# Designing a minibinder for a GNAT acetyltransferase

How can a small protein grip a surface that mixes an exposed strand edge, greasy side chains and charges of both signs? That is the problem at this site on a GNAT family acetyltransferase from Streptomycetaceae.

Target sequence: MSDSSPTPEPRISVLPHPAEAERISVCIDGREVGHLLLYYMTNDQHSEPCTFCEDWFVEEQYRKQGIGELLAREAIRKSREHGCYKVIANSRFGRDHVHRLLEACGYTKHGYEFRVDAGPAAP

The 75-residue binder starts as: MEVIAVEERGRYVVVVREVDPETGLGEAEVRSRRSGRTASIQFRLNSPNFEATYEENVARLIRLIEFAERLARAR

This is the structural model for those sequences.
Amino acid sequence: MSDSSPTPEPRISVLPHPAEAERISVCIDGREVGHLLLYYMTNDQHSEPCTFCEDWFVEEQYRKQGIGELLAREAIRKSREHGCYKVIANSRFGRDHVHRLLEACGYTKHGYEFRVDAGPAAP
Amino acid sequence: MEVIAVEERGRYVVVVREVDPETGLGEAEVRSRRSGRTASIQFRLNSPNFEATYEENVARLIRLIEFAERLARAR
């Protein structure tokens, strides 16, 4: 048997990968005025999960009144309680007050976020 | 939700409620006796840093109530 043909194509598999999520909610008079979603994700390089912060929201009239800082600090506390090794929060360029708020809470600038829109092609 | 603690702080009352006993999730609510306004946040009751977290959250909730009171007066 002298014929050894290489396999011409790699296989691609797409499998589900689990994640958990929690919502932090701040209320005034029983009505939510700010929230943050925490997604707890895993990877093969660490035994501990990490947290990704999403959907930051503070009602306009309550902005700059400490709700953002409260949410950012609670994200760290809940992440530690969940056993996470890091917490990721993204903020666009030019949002200096958000950047200062995050740094005051113990976050550090770590890298760039890159984005591509995934919706239907636009003209 | 079951009340598990009540603490008075001057003109404020702090109520801690158990939201989900299986996960240890609770809620801290601060109420102003003067205005009746409240502010609340959920946090973990079974955290090893419970006392520090509680104190920071209460202080921030009080400041939020004071802001809401100022906002109402400015209308």

All structures and binding effects here are computed predictions, not experimental measurements. Each mutant is compared with the parent sequence, the best design so far, which changes only when a mutant improves on it.

## The helix start and neighboring loop

Binder Thr53, in the helix, hydrogen-bonds to and rests against target Arg77. Is it true that p.Thr53Gln would leave binding unaffected? Yes, predicted binding is essentially unchanged. Glutamine still lies against Arg77 but bonds to target Glu74, apparently an even trade.

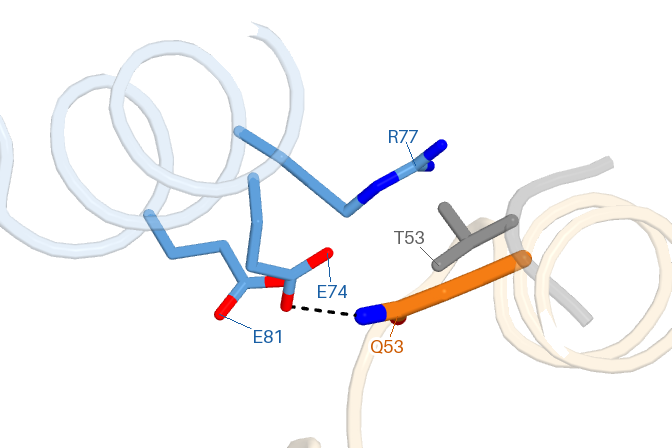
Binder p.Thr53Gln (old side chain gray, new orange) with target Glu74, Arg77 and Glu81 (blue). In every panel, a dashed line is a polar contact in that particular model; some don't hold up in repeat predictions, and the text doesn't count them.

Binder loop residue Asn49 has no steady target contact. Does p.Asn49Gly represent an improvement? Yes, predicted binding improves, and this becomes the parent sequence. Glycine makes no steady contact either, and binder Phe67 leaves target Gln61, so contacts do not explain the gain.

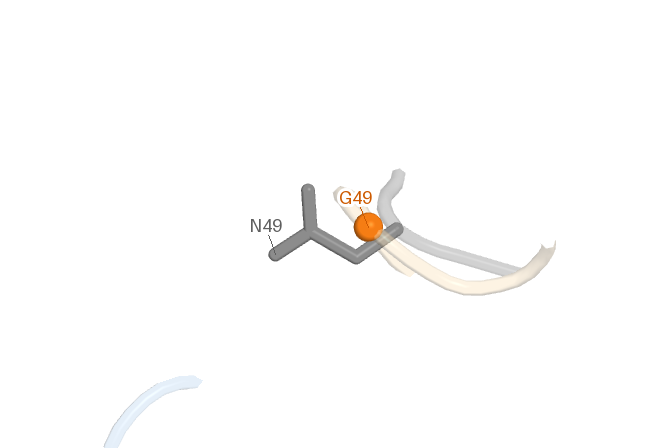
Binder p.Asn49Gly, with no target residue close enough to draw.

## The edge strand and the helix face

Binder Arg44, on the edge strand, forms a salt bridge with target Glu22 and touches Glu81, but sits near the like-charged Lys78. Would you expect p.Arg44Ser to loosen the hold? No, the modelled hold is about the same. Serine hydrogen-bonds to target Glu81 and, through backbone, Glu74. These bonds and reduced repulsion may offset the lost bridge.

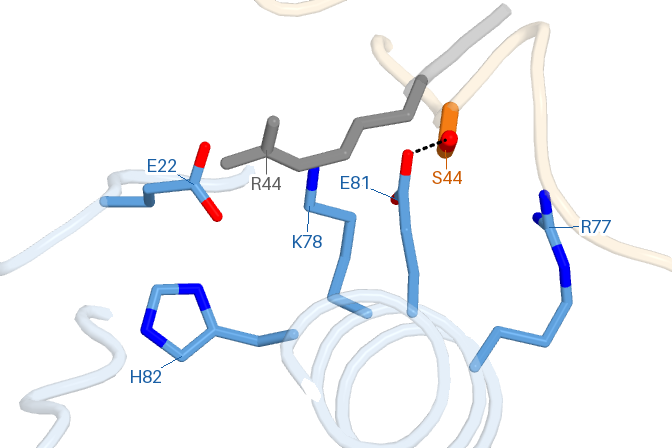
Binder p.Arg44Ser with target Glu22, Arg77, Lys78, Glu81 and His82.

Binder Ile41 nestles against target Ile24, Val26 and Leu70, Thr53 against Arg77, and Leu64 against Gln65 and Ile67. Would p.Ile41Ser/p.Thr53Asn/p.Leu64Val leave binding unaffected? No, predicted binding drops sharply, and no reliable complex emerges. Shrinking two hydrophobic side chains plausibly hollows out the interface, though no replacement can be singled out.

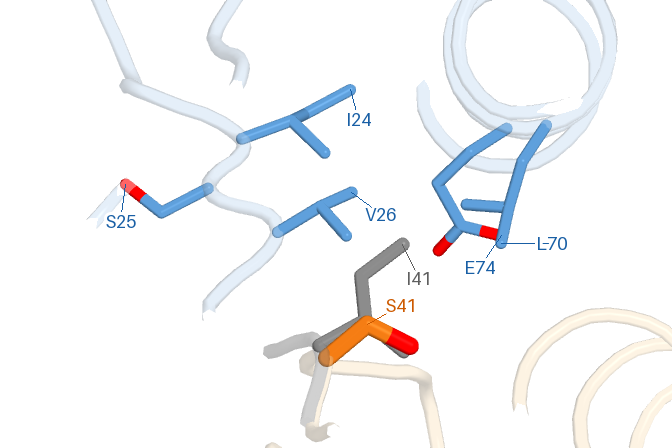
Binder p.Ile41Ser with target Ile24, Ser25, Val26, Leu70 and Glu74.

Binder Phe67, late in the helix, leans on target Tyr62 and Gln65. Is p.Phe67Val an improvement? No, computed binding is neither better nor worse. Valine reaches both partners, suggesting that the ring is dispensable.

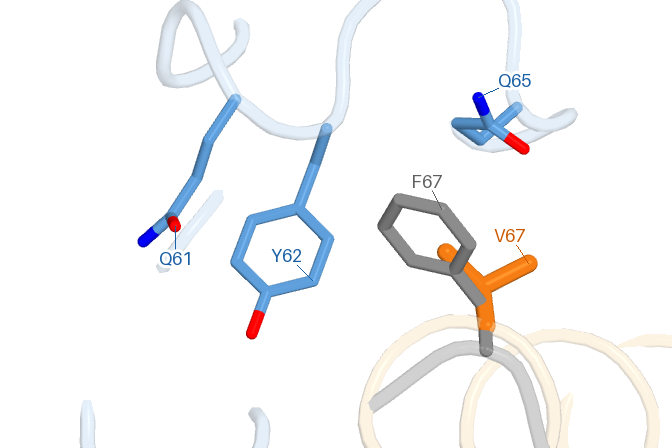
Binder p.Phe67Val with target Gln61, Tyr62 and Gln65.

Binder Arg37 forms a salt bridge with target Asp29, whose backbone pairs with binder Thr38. Binder Phe43 grazes target Glu74 and Arg77, while Leu64 meets Gln65 and Ile67. Would p.Arg37Asn/p.Thr38Val/p.Phe43Trp/p.Leu64Phe loosen the hold? Yes, the predicted hold is far weaker, with no dependable placement. The lost charge, crowding by larger rings, or both could be responsible.

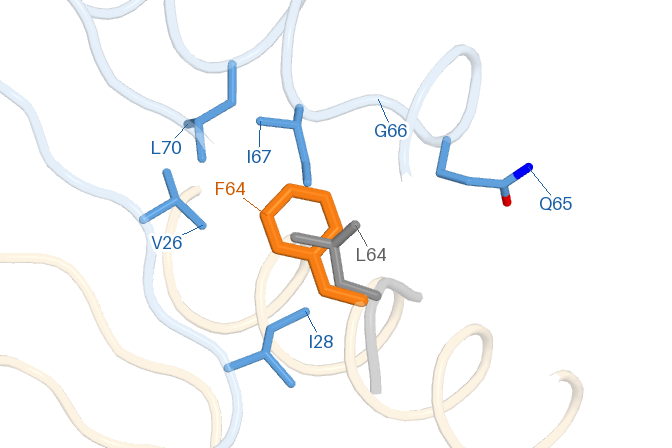
Binder p.Leu64Phe with target Val26, Ile28, Gln65, Gly66, Ile67 and Leu70.

## Around the target's charged residues

Binder Ala39 brushes target Cys27 and Ile28, and Gln42 brushes Arg23, Ser25 and Glu74. Binder loop residue Ser47 hydrogen-bonds to target Arg77 and Glu81. Is binding unaffected by p.Ala39Ser/p.Gln42Arg/p.Ser47Gln? No, predicted binding drops, and the binder's position becomes uncertain. Glutamine may be too long to replace serine's bonds, but the three effects cannot be separated.

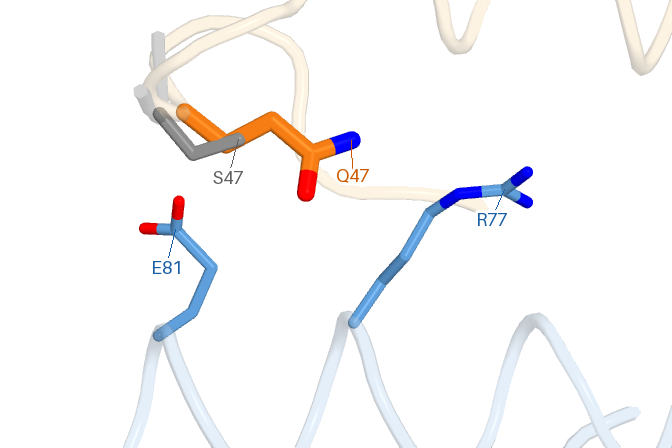
Binder p.Ser47Gln with target Arg77 and Glu81.

Does p.Ser47Ala alone, removing the hydroxyl from that partner of target Arg77 and Glu81, bring an improvement? No, it is a predicted regression. Alanine still touches Glu81 but loses both hydrogen bonds, which suggests that the hydroxyl matters.

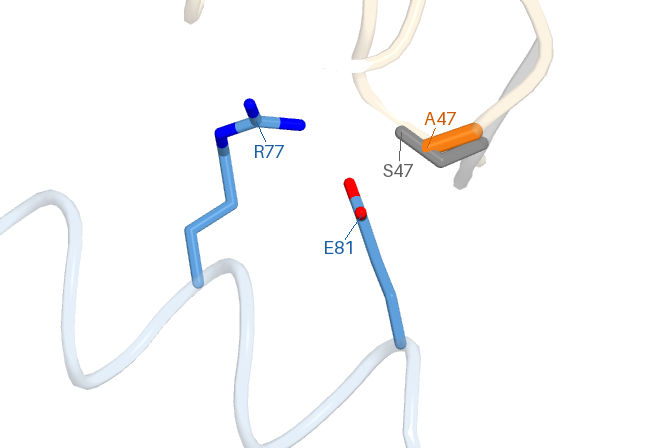
Binder p.Ser47Ala with target Arg77 and Glu81.

Binder Arg37 and Thr38 hold target Asp29, Arg44 bridges to Glu22, and Arg70 skims Gln65. Would you expect p.Arg37Thr/p.Thr38His/p.Arg44Ser/p.Arg70Tyr to loosen the hold? Yes, it loosens in the model. His38 preserves the backbone pairing and Ser44 bonds to target Glu81, but Thr37 loses the salt bridge and Tyr70 finds no steady partner. The missing Asp29 bridge is a plausible, unisolated cause.

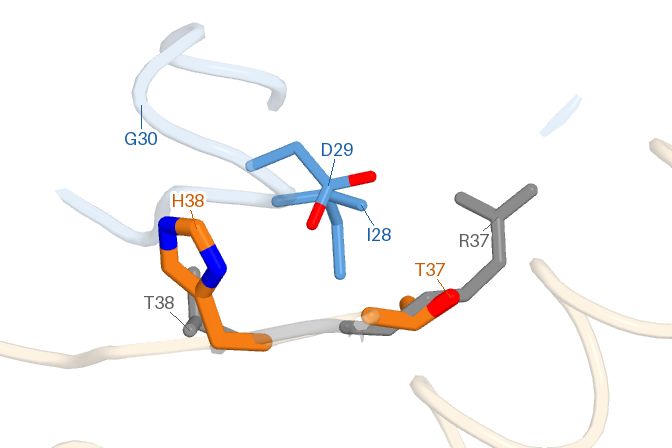
Binder p.Thr38His/p.Arg37Thr with target Ile28, Asp29 and Gly30.

## Along the helix and behind the interface

Binder Arg60 lies against target Leu70 and bridges to Glu69, close to the like-charged Arg73. Binder Arg44 pairs with target Glu22, Thr53 touches Arg77, and Phe67 touches Tyr62 and Gln65. Would p.Arg44Ser/p.Thr53Gln/p.Arg60Ile/p.Phe67Val leave binding unaffected? No, predicted binding rises, and all four enter the parent sequence.

Ile60 fits against target Gly66 and Leu70, Ser44 bonds to Arg77 and Glu81, and Gln53 and Val67 keep their predecessors' partners. Binder Arg63 also reaches target Gln65, and Leu64 reaches Ile28. Three replacements were neutral singly, which hints at nonpolar packing and reduced repulsion at position 60, but the gain may need the combination.

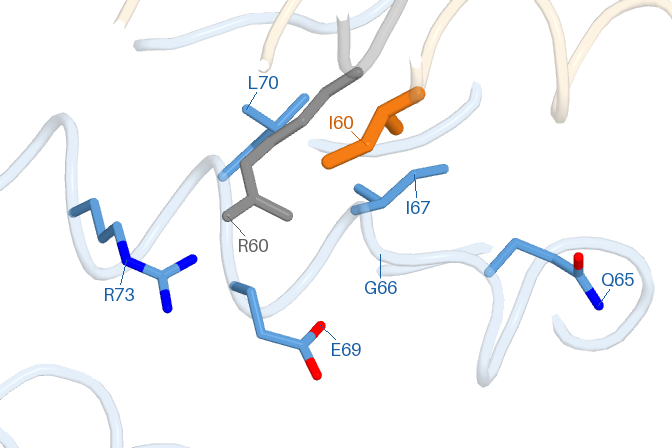
Binder p.Arg60Ile with target Gln65, Gly66, Ile67, Glu69, Leu70 and Arg73.

Binder strand residues Val15 and Ser32 and helix residue Leu61 have no steady target contacts. Does p.Val15Thr/p.Ser32Asp/p.Leu61Ala represent an improvement? Yes, computed binding improves, and all three are carried forward. They remain out of contact, but binder Thr23 now bonds to target Glu22, and Gln42 pairs with the backbone of target Ser25. The fold may have adjusted subtly.

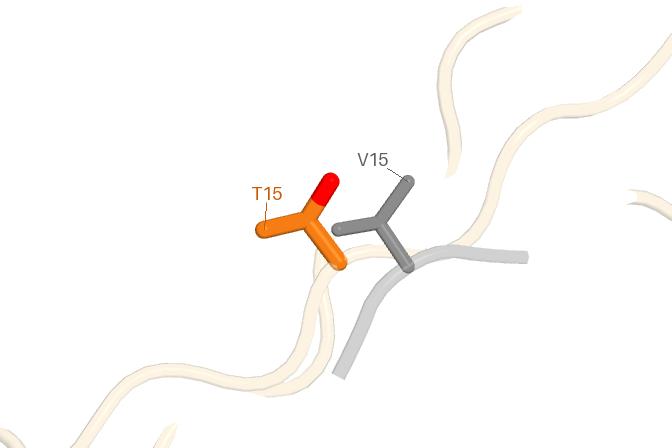
Binder p.Val15Thr, with no target residue near enough to show.

## The rim of the interface

Binder Arg37 bridges to target Asp29, Phe43 grazes Glu74, and helix residue Arg63 hydrogen-bonds to Gln65. Would p.Arg37Lys/p.Phe43Ile/p.Arg63Lys loosen the hold? Yes, the predicted hold weakens. Lys37 keeps the bridge, but Ile43 loses contact and Lys63 gives up target Gln65. The binder shifts, and its Thr23 leaves target Glu22. Conserving charge seems insufficient in this combination.

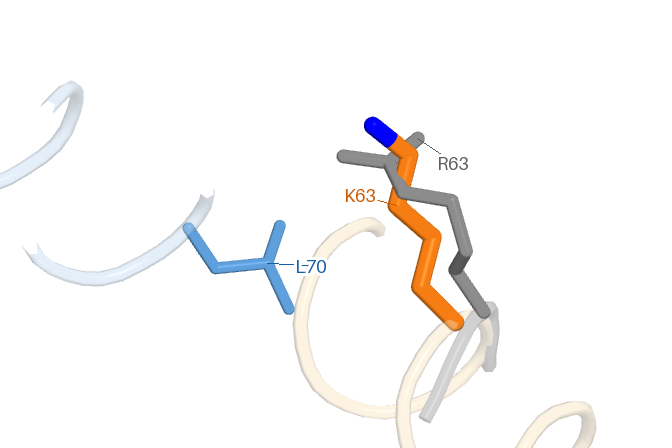
Binder p.Arg63Lys near target Leu70, with the old binder laid onto the new pose.

Binder Leu71, near the helix end, covers target Gln61 and Tyr62. Is it true that p.Leu71Ala would leave binding unaffected? No, modelled binding drops. Alanine scarcely reaches Gln61 and misses Tyr62, probably sacrificing useful nonpolar contact.

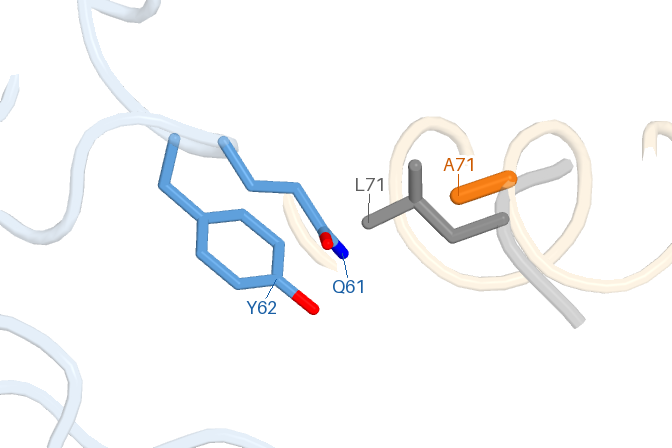
Binder p.Leu71Ala with target Gln61 and Tyr62.

Binder Arg37 both lies against target Asp29 and forms a salt bridge with it. Is p.Arg37Leu an improvement? No, it is a large predicted regression, leaving no trustworthy complex. Leucine cannot pair with a carboxylate, so this lone replacement suggests that the charge is important. The earlier mutant carrying threonine suffered less, so leucine's greasy bulk may add to the cost.

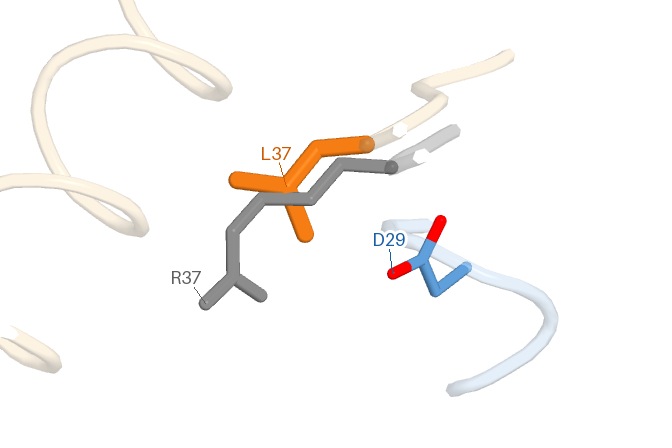
Binder p.Arg37Leu with target Asp29.

## The strand pairing and adjoining loop

Binder Gln42 rests on target Ser25 and hydrogen-bonds to its backbone. Would you expect p.Gln42Ser to loosen the hold? No, the computed hold is essentially unchanged. Serine loses the packing but keeps the hydrogen bonds, which probably matter more.

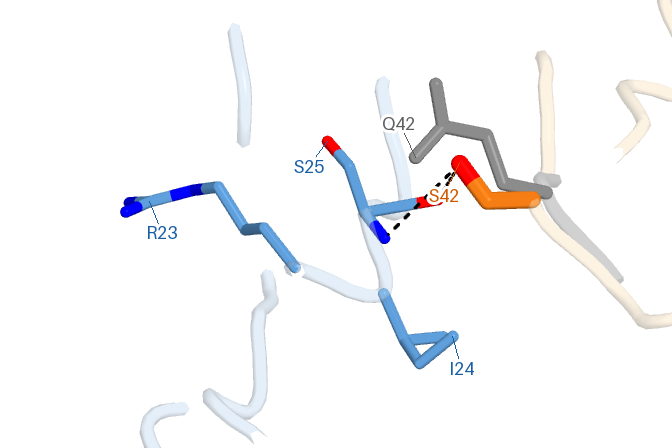
Binder p.Gln42Ser with target Arg23, Ile24 and Ser25.

Binder Gly49, in the loop, has no steady target contact. Would p.Gly49Asp leave binding unaffected? No, predicted binding rises, and the replacement is kept. Aspartate forms a salt bridge with target Arg77, unavailable to glycine or asparagine, which likely explains the gain.

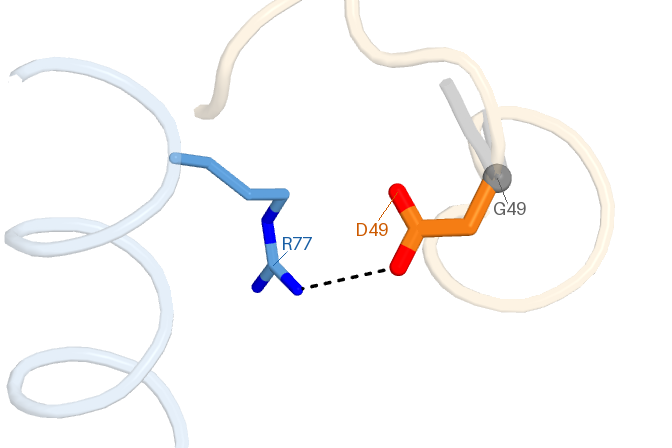
Binder p.Gly49Asp with target Arg77.

## What this target wants

That mutant is the best overall, with a confidently modelled interface and far better predicted binding than the start.

Final sequence: MEVIAVEERGRYVVTVREVDPETGLGEAEVRDRRSGRTASIQFSLNSPDFEAQYEENVAIAIRLIEVAERLARAR

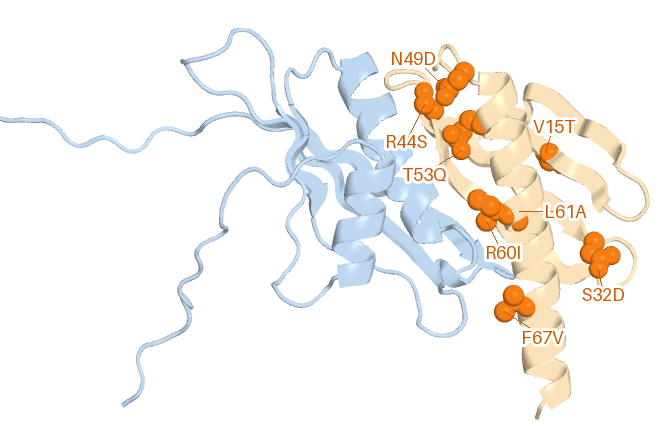
The final complex, with the target pale blue, the binder pale orange and side chains that differ from the start as orange spheres.

The predictions favor a binder strand whose residues 38, 40 and 42 pair with the backbone of target Asp29, Cys27 and Ser25. Beside it, they favor aliphatic side chains: binder Ile41, Ile60 and Leu64 over the patch containing target Val26, Ile28, Ile67 and Leu70, and Leu71 against Tyr62. At binder position 67, valine suffices.

Around the edges, they favor matched polar groups: binder Arg37 for target Asp29, Asp49 for Arg77, and the small hydroxyl of Ser47 near Arg77 and Glu81. Binder Arg63, facing target Gln65, also looks worth keeping, though it was only replaced in combination.

The predictions argue against removing the charge at binder position 37 or trimming Ser47 or Leu71 to alanine. On evidence from combined replacements alone, they also caution against shrinking Ile41 or resizing Leu64.